Designing a minibinder against a B3/B4 tRNA-binding domain-containing protein

Our target was a B3/B4 tRNA-binding domain-containing protein from a marine sediment metagenome.

Target sequence: MGEDLIKHPLVNAWDEAHLKFNSDPDKFPPSIKALLKRIKKGGGFPFINSAVALFNYISIKYLIPCGGDDVSKIEGNLHLGFAKGDEYFIALGSEKKENPQPGEVIYFDDKNLKVMCRRWNWRNGDFSKITEDTKKMVINIDGIGAVPQSIIEEARDELAKLLIEQCKAELTTDLLDRNNRETKIDF

Starting binder sequence: MKKSKLKGKNKIVFLIPINDFSDLSEEEMDFVFEVAKDESLTFEEKIKLYDEKGIYSNKVSIDN

In silico complex, binder last:
Amino acid sequence: MGEDLIKHPLVNAWDEAHLKFNSDPDKFPPSIKALLKRIKKGGGFPFINSAVALFNYISIKYLIPCGGDDVSKIEGNLHLGFAKGDEYFIALGSEKKENPQPGEVIYFDDKNLKVMCRRWNWRNGDFSKITEDTKKMVINIDGIGAVPQSIIEEARDELAKLLIEQCKAELTTDLLDRNNRETKIDF
Amino acid sequence: MKKSKLKGKNKIVFLIPINDFSDLSEEEMDFVFEVAKDESLTFEEKIKLYDEKGIYSNKVSIDN
């Protein structure tokens, strides 16, 4: 289907999830919506490394948000949780320091309170950006209850296969939910 | 690039956070926002309140 994938039910589900947290998806699109908008405009992606190219491909194919962080740039534990409001964020390609809003869903480093992504999956930060030199990374595939878990699992399995085959990746995976809220990664 | 096998391993961790944040009730959402904006609470106190309410964040412990 090549029409307007931005209006696909899977994409709209993320708009609704962001709206619940007072994040206007027209101003602050979920990552999959932003990615589809960029493609619709004929925009390319700068090549960073094969892993990033692969998770962007999977994001487009399955219409799900994917992202990543360079683990070597994370000092404490990585959280996906609710902002206090005094955490520090600098967007990719910016020098302006920002703070998230209280209650905003963010990815952040709990030791130094640096934000890796604002408004759930809206805007990636500069602190842990993946570069061509990155060898250790966390890749997230974001799920919500409105998106069937079978789609998430299929995307996970295909991305894992591609990373092994094309990047010779050593992989560990964990699915986090209400009953499995944390994991430990030994790099 | 397809010159050779990658030298050294790329170590990748998949996180698949299936979040129930979007499934929170209006009462749970009100709790999140009221706790978040309360400047009298420390970070640790806020986390404890969320946990006691069953509104727990996802955490990835990284041993570098």

Every structure and binding effect here is a model prediction, and experiments might tell a different story.

We began with V60Q, in the binder's second strand, a mutation expected to reduce affinity. The valine had rested against target T183 and I185 while its backbone hydrogen-bonded to L78. With glutamine, the complex could not be modelled reliably, so we can only infer that the longer side chain fitted poorly between the strands.

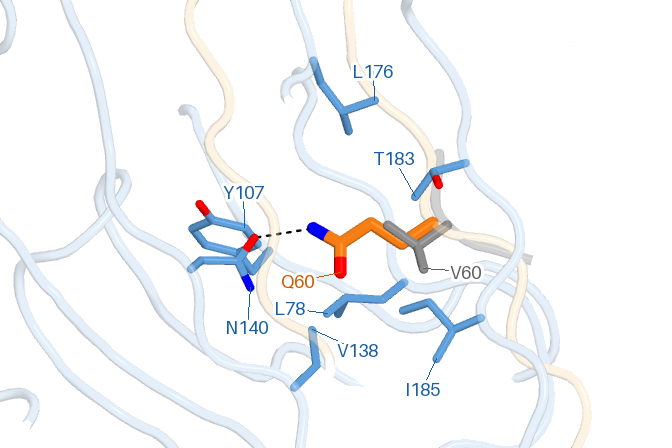
V60Q near target L78, T183 and I185, with the old side chain gray, the new one orange and target residues blue. Here and below, any dashes link polar atoms that lie close in one sampled model; the text counts only contacts that most of the models share.

At the same position, V60S was expected to leave affinity about unchanged. Serine lost target T183 but kept the contact with I185 and the backbone bond to L78. Since this small polar residue was tolerated, glutamine's problem was probably size more than polarity. We stayed with valine.

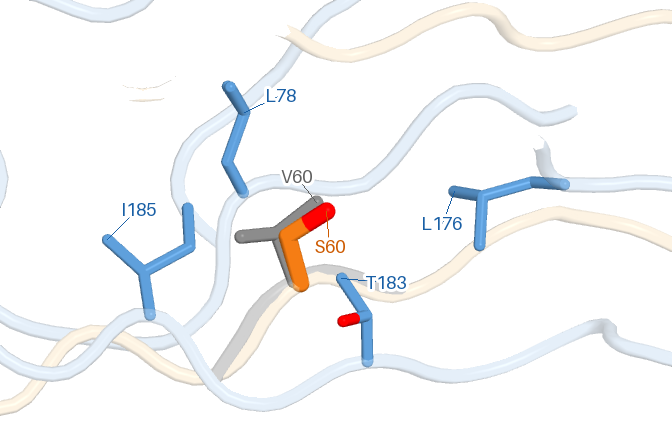
V60S beside target L78, L176, T183 and I185.

Next came V32Y, in the first helix, and the expected effect was reduced affinity. The valine had leaned on the ring of target F82, and the tyrosine variant gave no trustworthy binding arrangement. Perhaps there was too little room for a second ring.

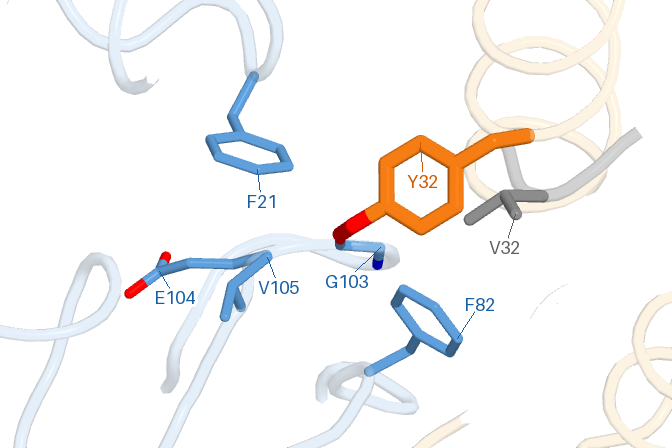
V32Y with target F21, F82 and V105.

P17H, in the first strand, was expected to enhance affinity. Proline had touched target L80 and made a backbone hydrogen bond to G143. Histidine kept that bond, added one to I141, and traded L80 for Y107, N140 and L176. Proline has no backbone NH to donate, so replacing it plausibly completed the strand pairing, while the histidine ring reached more of the target. This design became the parent sequence.

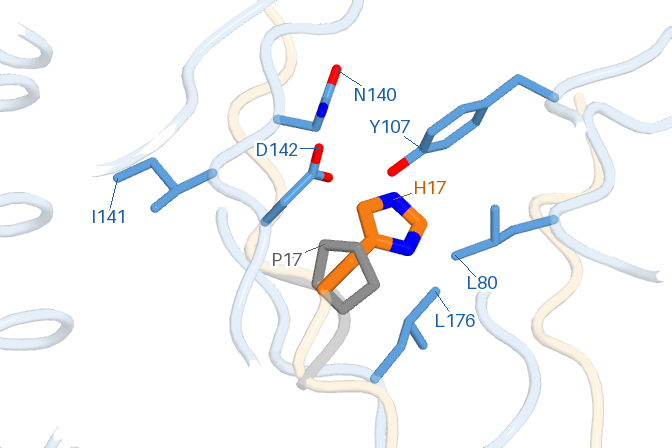
P17H among target L80, Y107, N140, I141 and L176.

For K9W, in the loop before the first strand, the prediction was reduced affinity. Lysine had only grazed target K168, and tryptophan merely brushed K135 and E170. Such faint contacts don't explain the loss, though the large ring evidently found nowhere to bury itself.

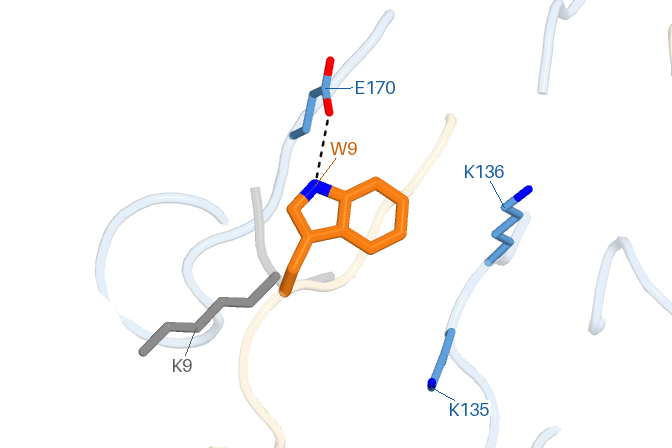
K9W near target K135, K136 and E170.

We then tried F21M, in the binder's loop after the first strand, which was expected to reduce affinity sharply. The phenylalanine had nestled among the target's own F21, G81, F82, V105 and W120. Methionine kept most of these and reached L80, but lost target F21. A flexible hydrophobic chain was apparently a poor substitute for a flat ring in this aromatic pocket.

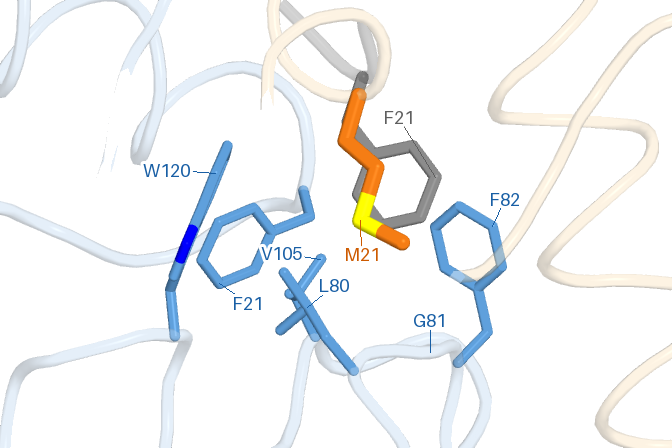
Binder F21M among target F21, L80, F82, V105 and W120.

With T42S, just before the second helix, no real change in affinity was expected. Neither threonine nor serine made lasting contact with the target, so the missing methyl group presumably mattered little.

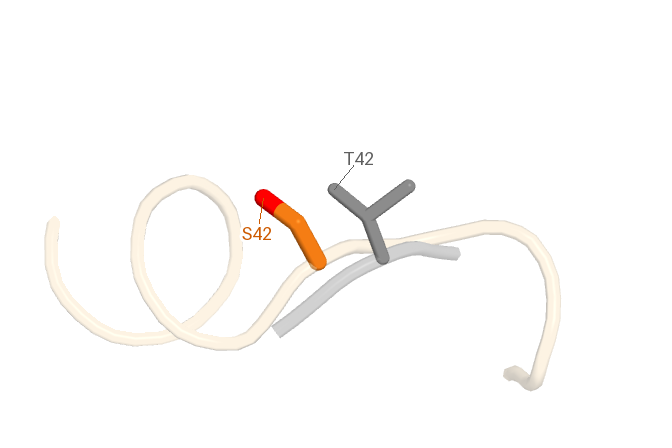
T42S, with no target residue close enough to be drawn.

Back in the first helix, F33Y was expected to reduce affinity. Phenylalanine had lain against target F21 and G103, whereas tyrosine kept only G103. Binder L24 also lost its backbone hydrogen bond to target K20. The added hydroxyl may have nudged the ring away and disturbed the neighboring loop.

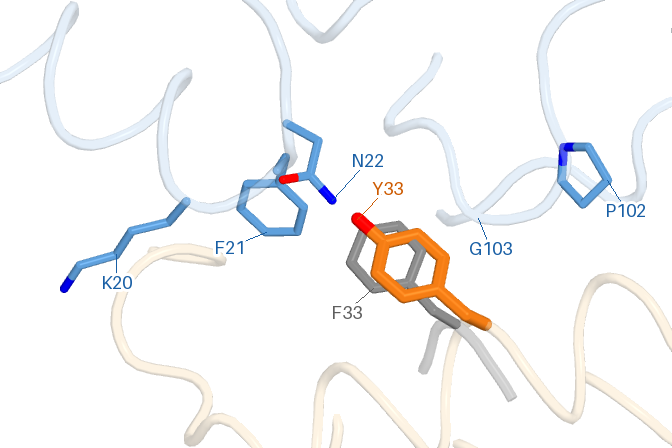
F33Y beside target K20, F21 and G103.

Binder F21D brought a large expected reduction in affinity. The ring that had met target F21, F82, V105 and W120 was gone, and no dependable complex emerged. Burying a charge among hydrophobic residues is costly, and together with methionine, this suggested that the pocket needed the ring itself.

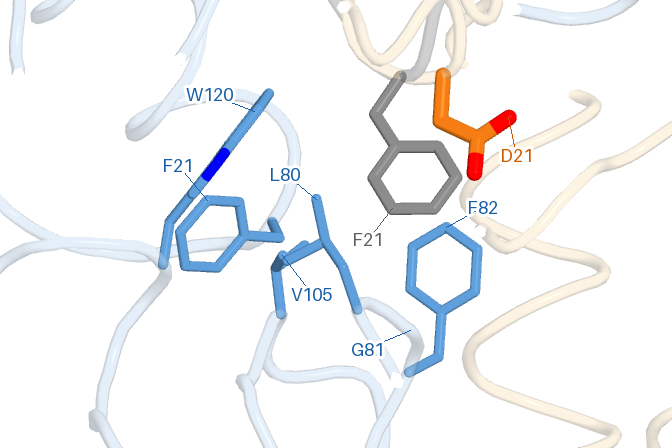
Binder F21D with target F21, F82, V105 and W120.

The next step, N58Q in the second strand, was expected to enhance affinity greatly. Asparagine had touched target L176 and formed a backbone hydrogen bond with L80. Glutamine kept both and also packed against L80, so its extra methylene probably filled space between these leucines. Other contacts shifted too, with binder N19 reaching target W120 and binder F43 reaching target H79. The parent sequence now carried P17H and N58Q.

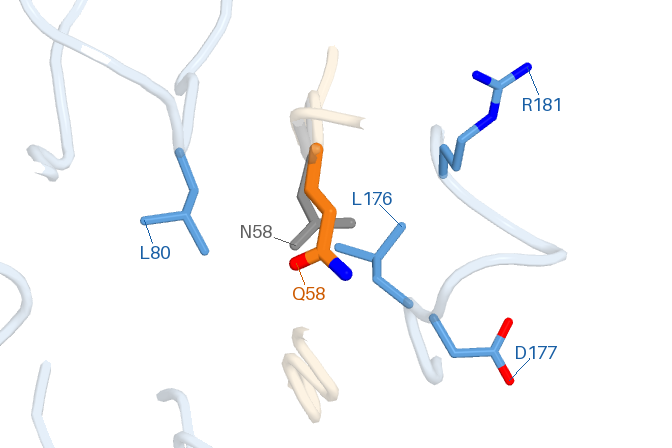
N58Q with target L80, L176, D177 and R181.

At the start of the first strand, N10I left expected affinity much as it was. Both residues made the same backbone hydrogen bond to target E170, an interaction that likely asks little of the side chain. We kept asparagine.

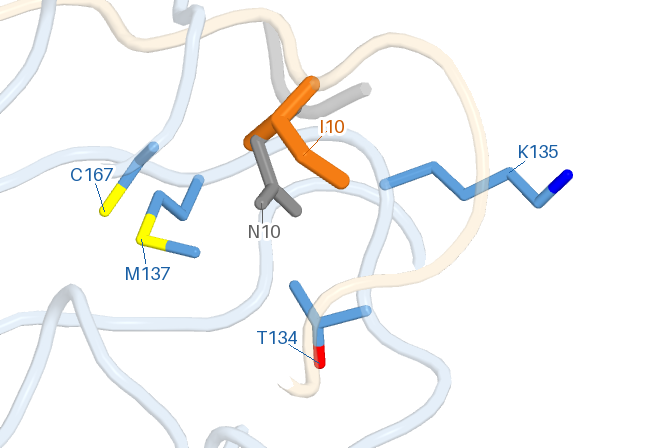
N10I near target T134, K135 and M137.

At that strand's other end, N19G was expected to reduce affinity substantially. Glycine preserved the backbone bond to target G143 but gave up asparagine's packing against L80 and W120, and the binder's F21 lost touch with the target's F21. Removing the side chain may have both left a gap and loosened the approach to the aromatic pocket.

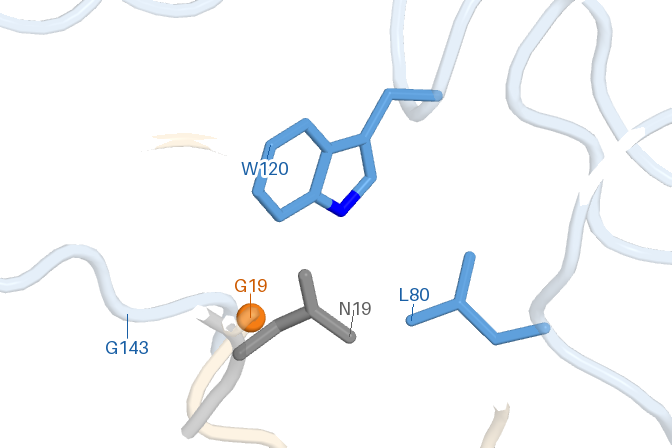
N19G beside target L80, W120 and G143.

V13L, within the first strand, was expected to make little difference to affinity. Leucine retained the backbone bonds to target M137 and I139 and the contact with I185, while exchanging F187 for V138 and T172. It looked like an even trade of hydrophobic packing, and the parent sequence stood.

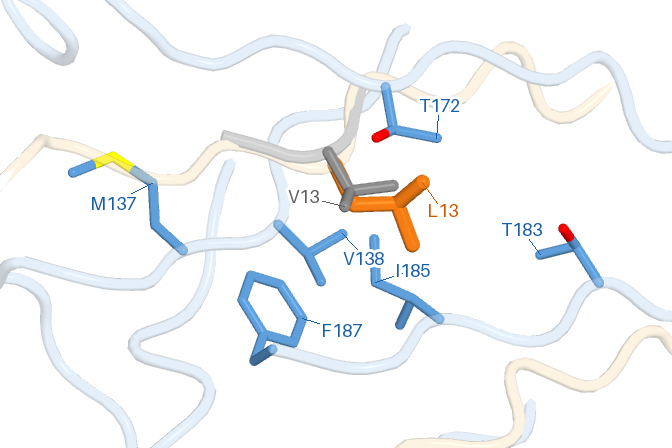
V13L among target V138, T172, I185 and F187.

For S61L, in the second strand, expected affinity held roughly steady. Serine's hydrogen bond to target N77 gave way to packing against N77 and E182, while the K184 contact and the backbone bonds to T183 and I185 remained. The gain and loss may have cancelled, and we retained serine.

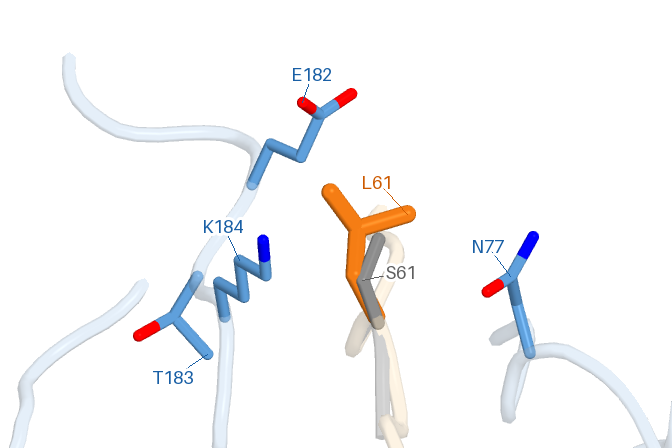
S61L with target N77, E182, T183 and K184.

Then came L24W, in the loop before the first helix, which was expected to reduce affinity. Leucine had offered a backbone hydrogen bond to target K20. Tryptophan instead pressed against target K20, F21, F82 and V105, and the binder shifted. The start of its first strand slipped out of register, with K11 replacing N10 as the partner of target E170. Crowding the aromatic pocket seems to have cost more than the new packing returned.

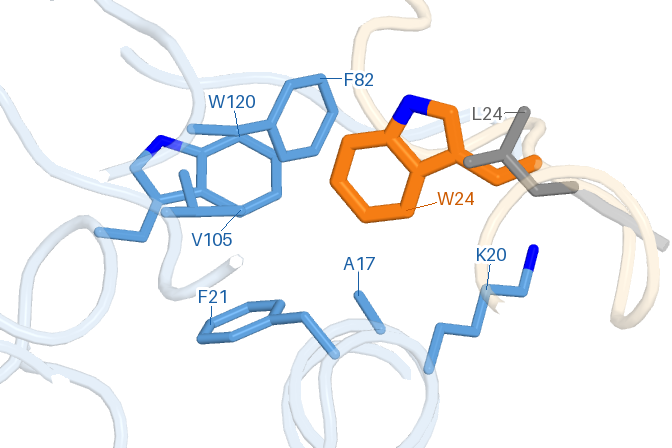
L24W near target K20, F21, F82 and V105.

Near the binder's N terminus, K5Y had essentially no expected effect on affinity. Lysine had no persistent partner, and tyrosine only skimmed target N49 and E132, probably too lightly to matter. The mutation was not kept.

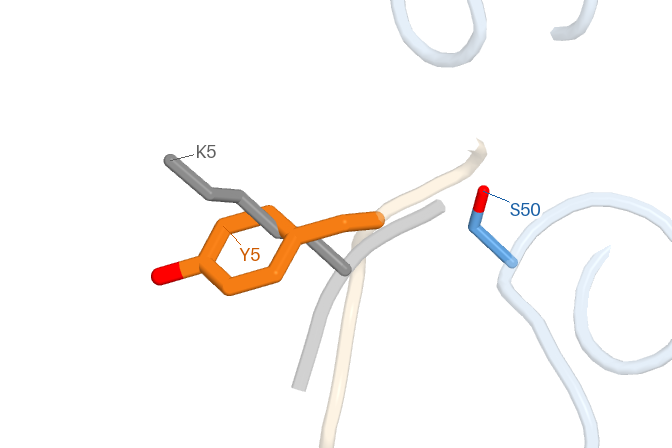
K5Y near target S50.

K11F, in the first strand, was expected to reduce affinity markedly. Like lysine, phenylalanine made backbone bonds to target K135 and M137 and touched E170 and F187, so the local contacts don't explain the result. Farther along, binder F14 and I16 both lost target I141. The ring may have unsettled the strand, or the positive charge may have been useful near E170.

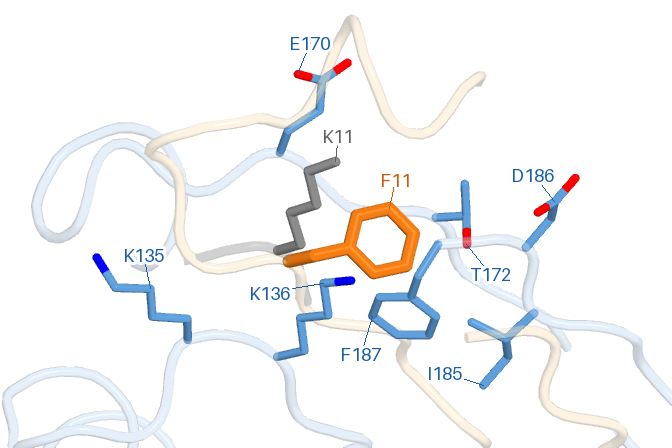
K11F among target K135, E170, D186 and F187.

With D63E, at the end of the second strand, affinity was expected to stay about level. Glutamate kept the backbone bonds to target I185 and F187, added contact with K184, and eased the close approach of like charges at D186. That relief apparently counted for little so near the chain's end.

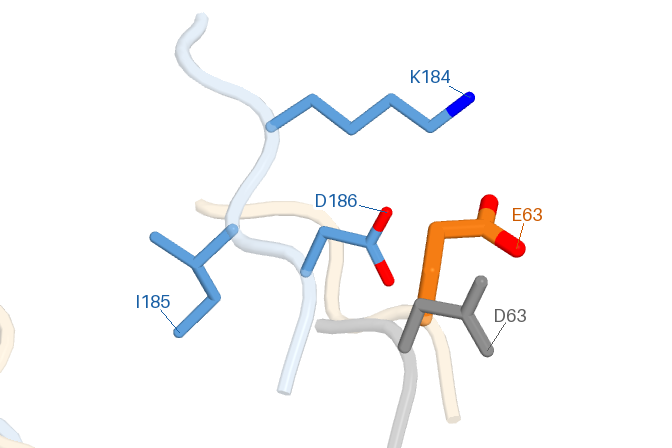
D63E beside target K184, I185 and D186.

The best design overall therefore carried just P17H and N58Q. It was predicted to bind far better than the starting design, with a confidently modelled interface.

Final binder sequence: MKKSKLKGKNKIVFLIHINDFSDLSEEEMDFVFEVAKDESLTFEEKIKLYDEKGIYSQKVSIDN

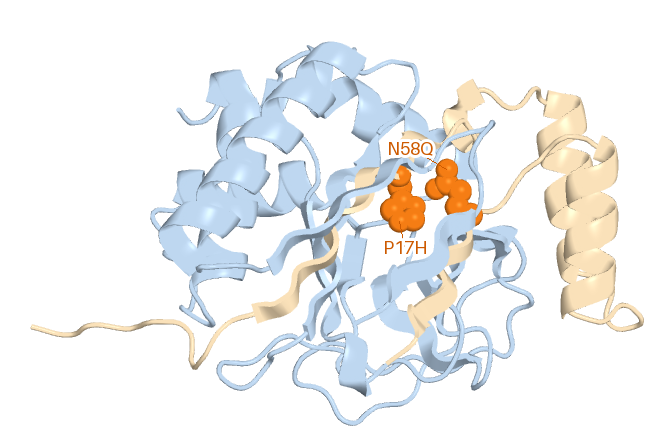
The whole final complex, with the target pale blue, the binder pale orange and the side chains changed by P17H and N58Q as orange spheres.

So what does this target want? The predictions favor a binder whose strands pair in register with the target's, the first running between K135 to G143 and E170 to L176, and the second between L78 to L80 and R181 to F187. Binder I12, F14 and I16 supplied hydrophobic packing, though they were never varied. The favored residues around target L80 and L176 were histidine at binder position 17, with its free backbone NH, and glutamine at 58, with its longer reach. Asparagine at 19 was preferred to having no side chain there.

Against the aromatic patch of target F21, F82 and W120, the predictions favor phenylalanine at binder positions 21 and 33 and a compact valine at 32. They also favor keeping lysine at 9 and 11 and a small residue at 60, while positions 5, 10, 13, 42, 61 and 63 tolerated the substitutions tried. They argue against a flexible or charged replacement at 21, a hydroxyl on the ring at 33, and bulky aromatics at 9, 11, 24 or 32.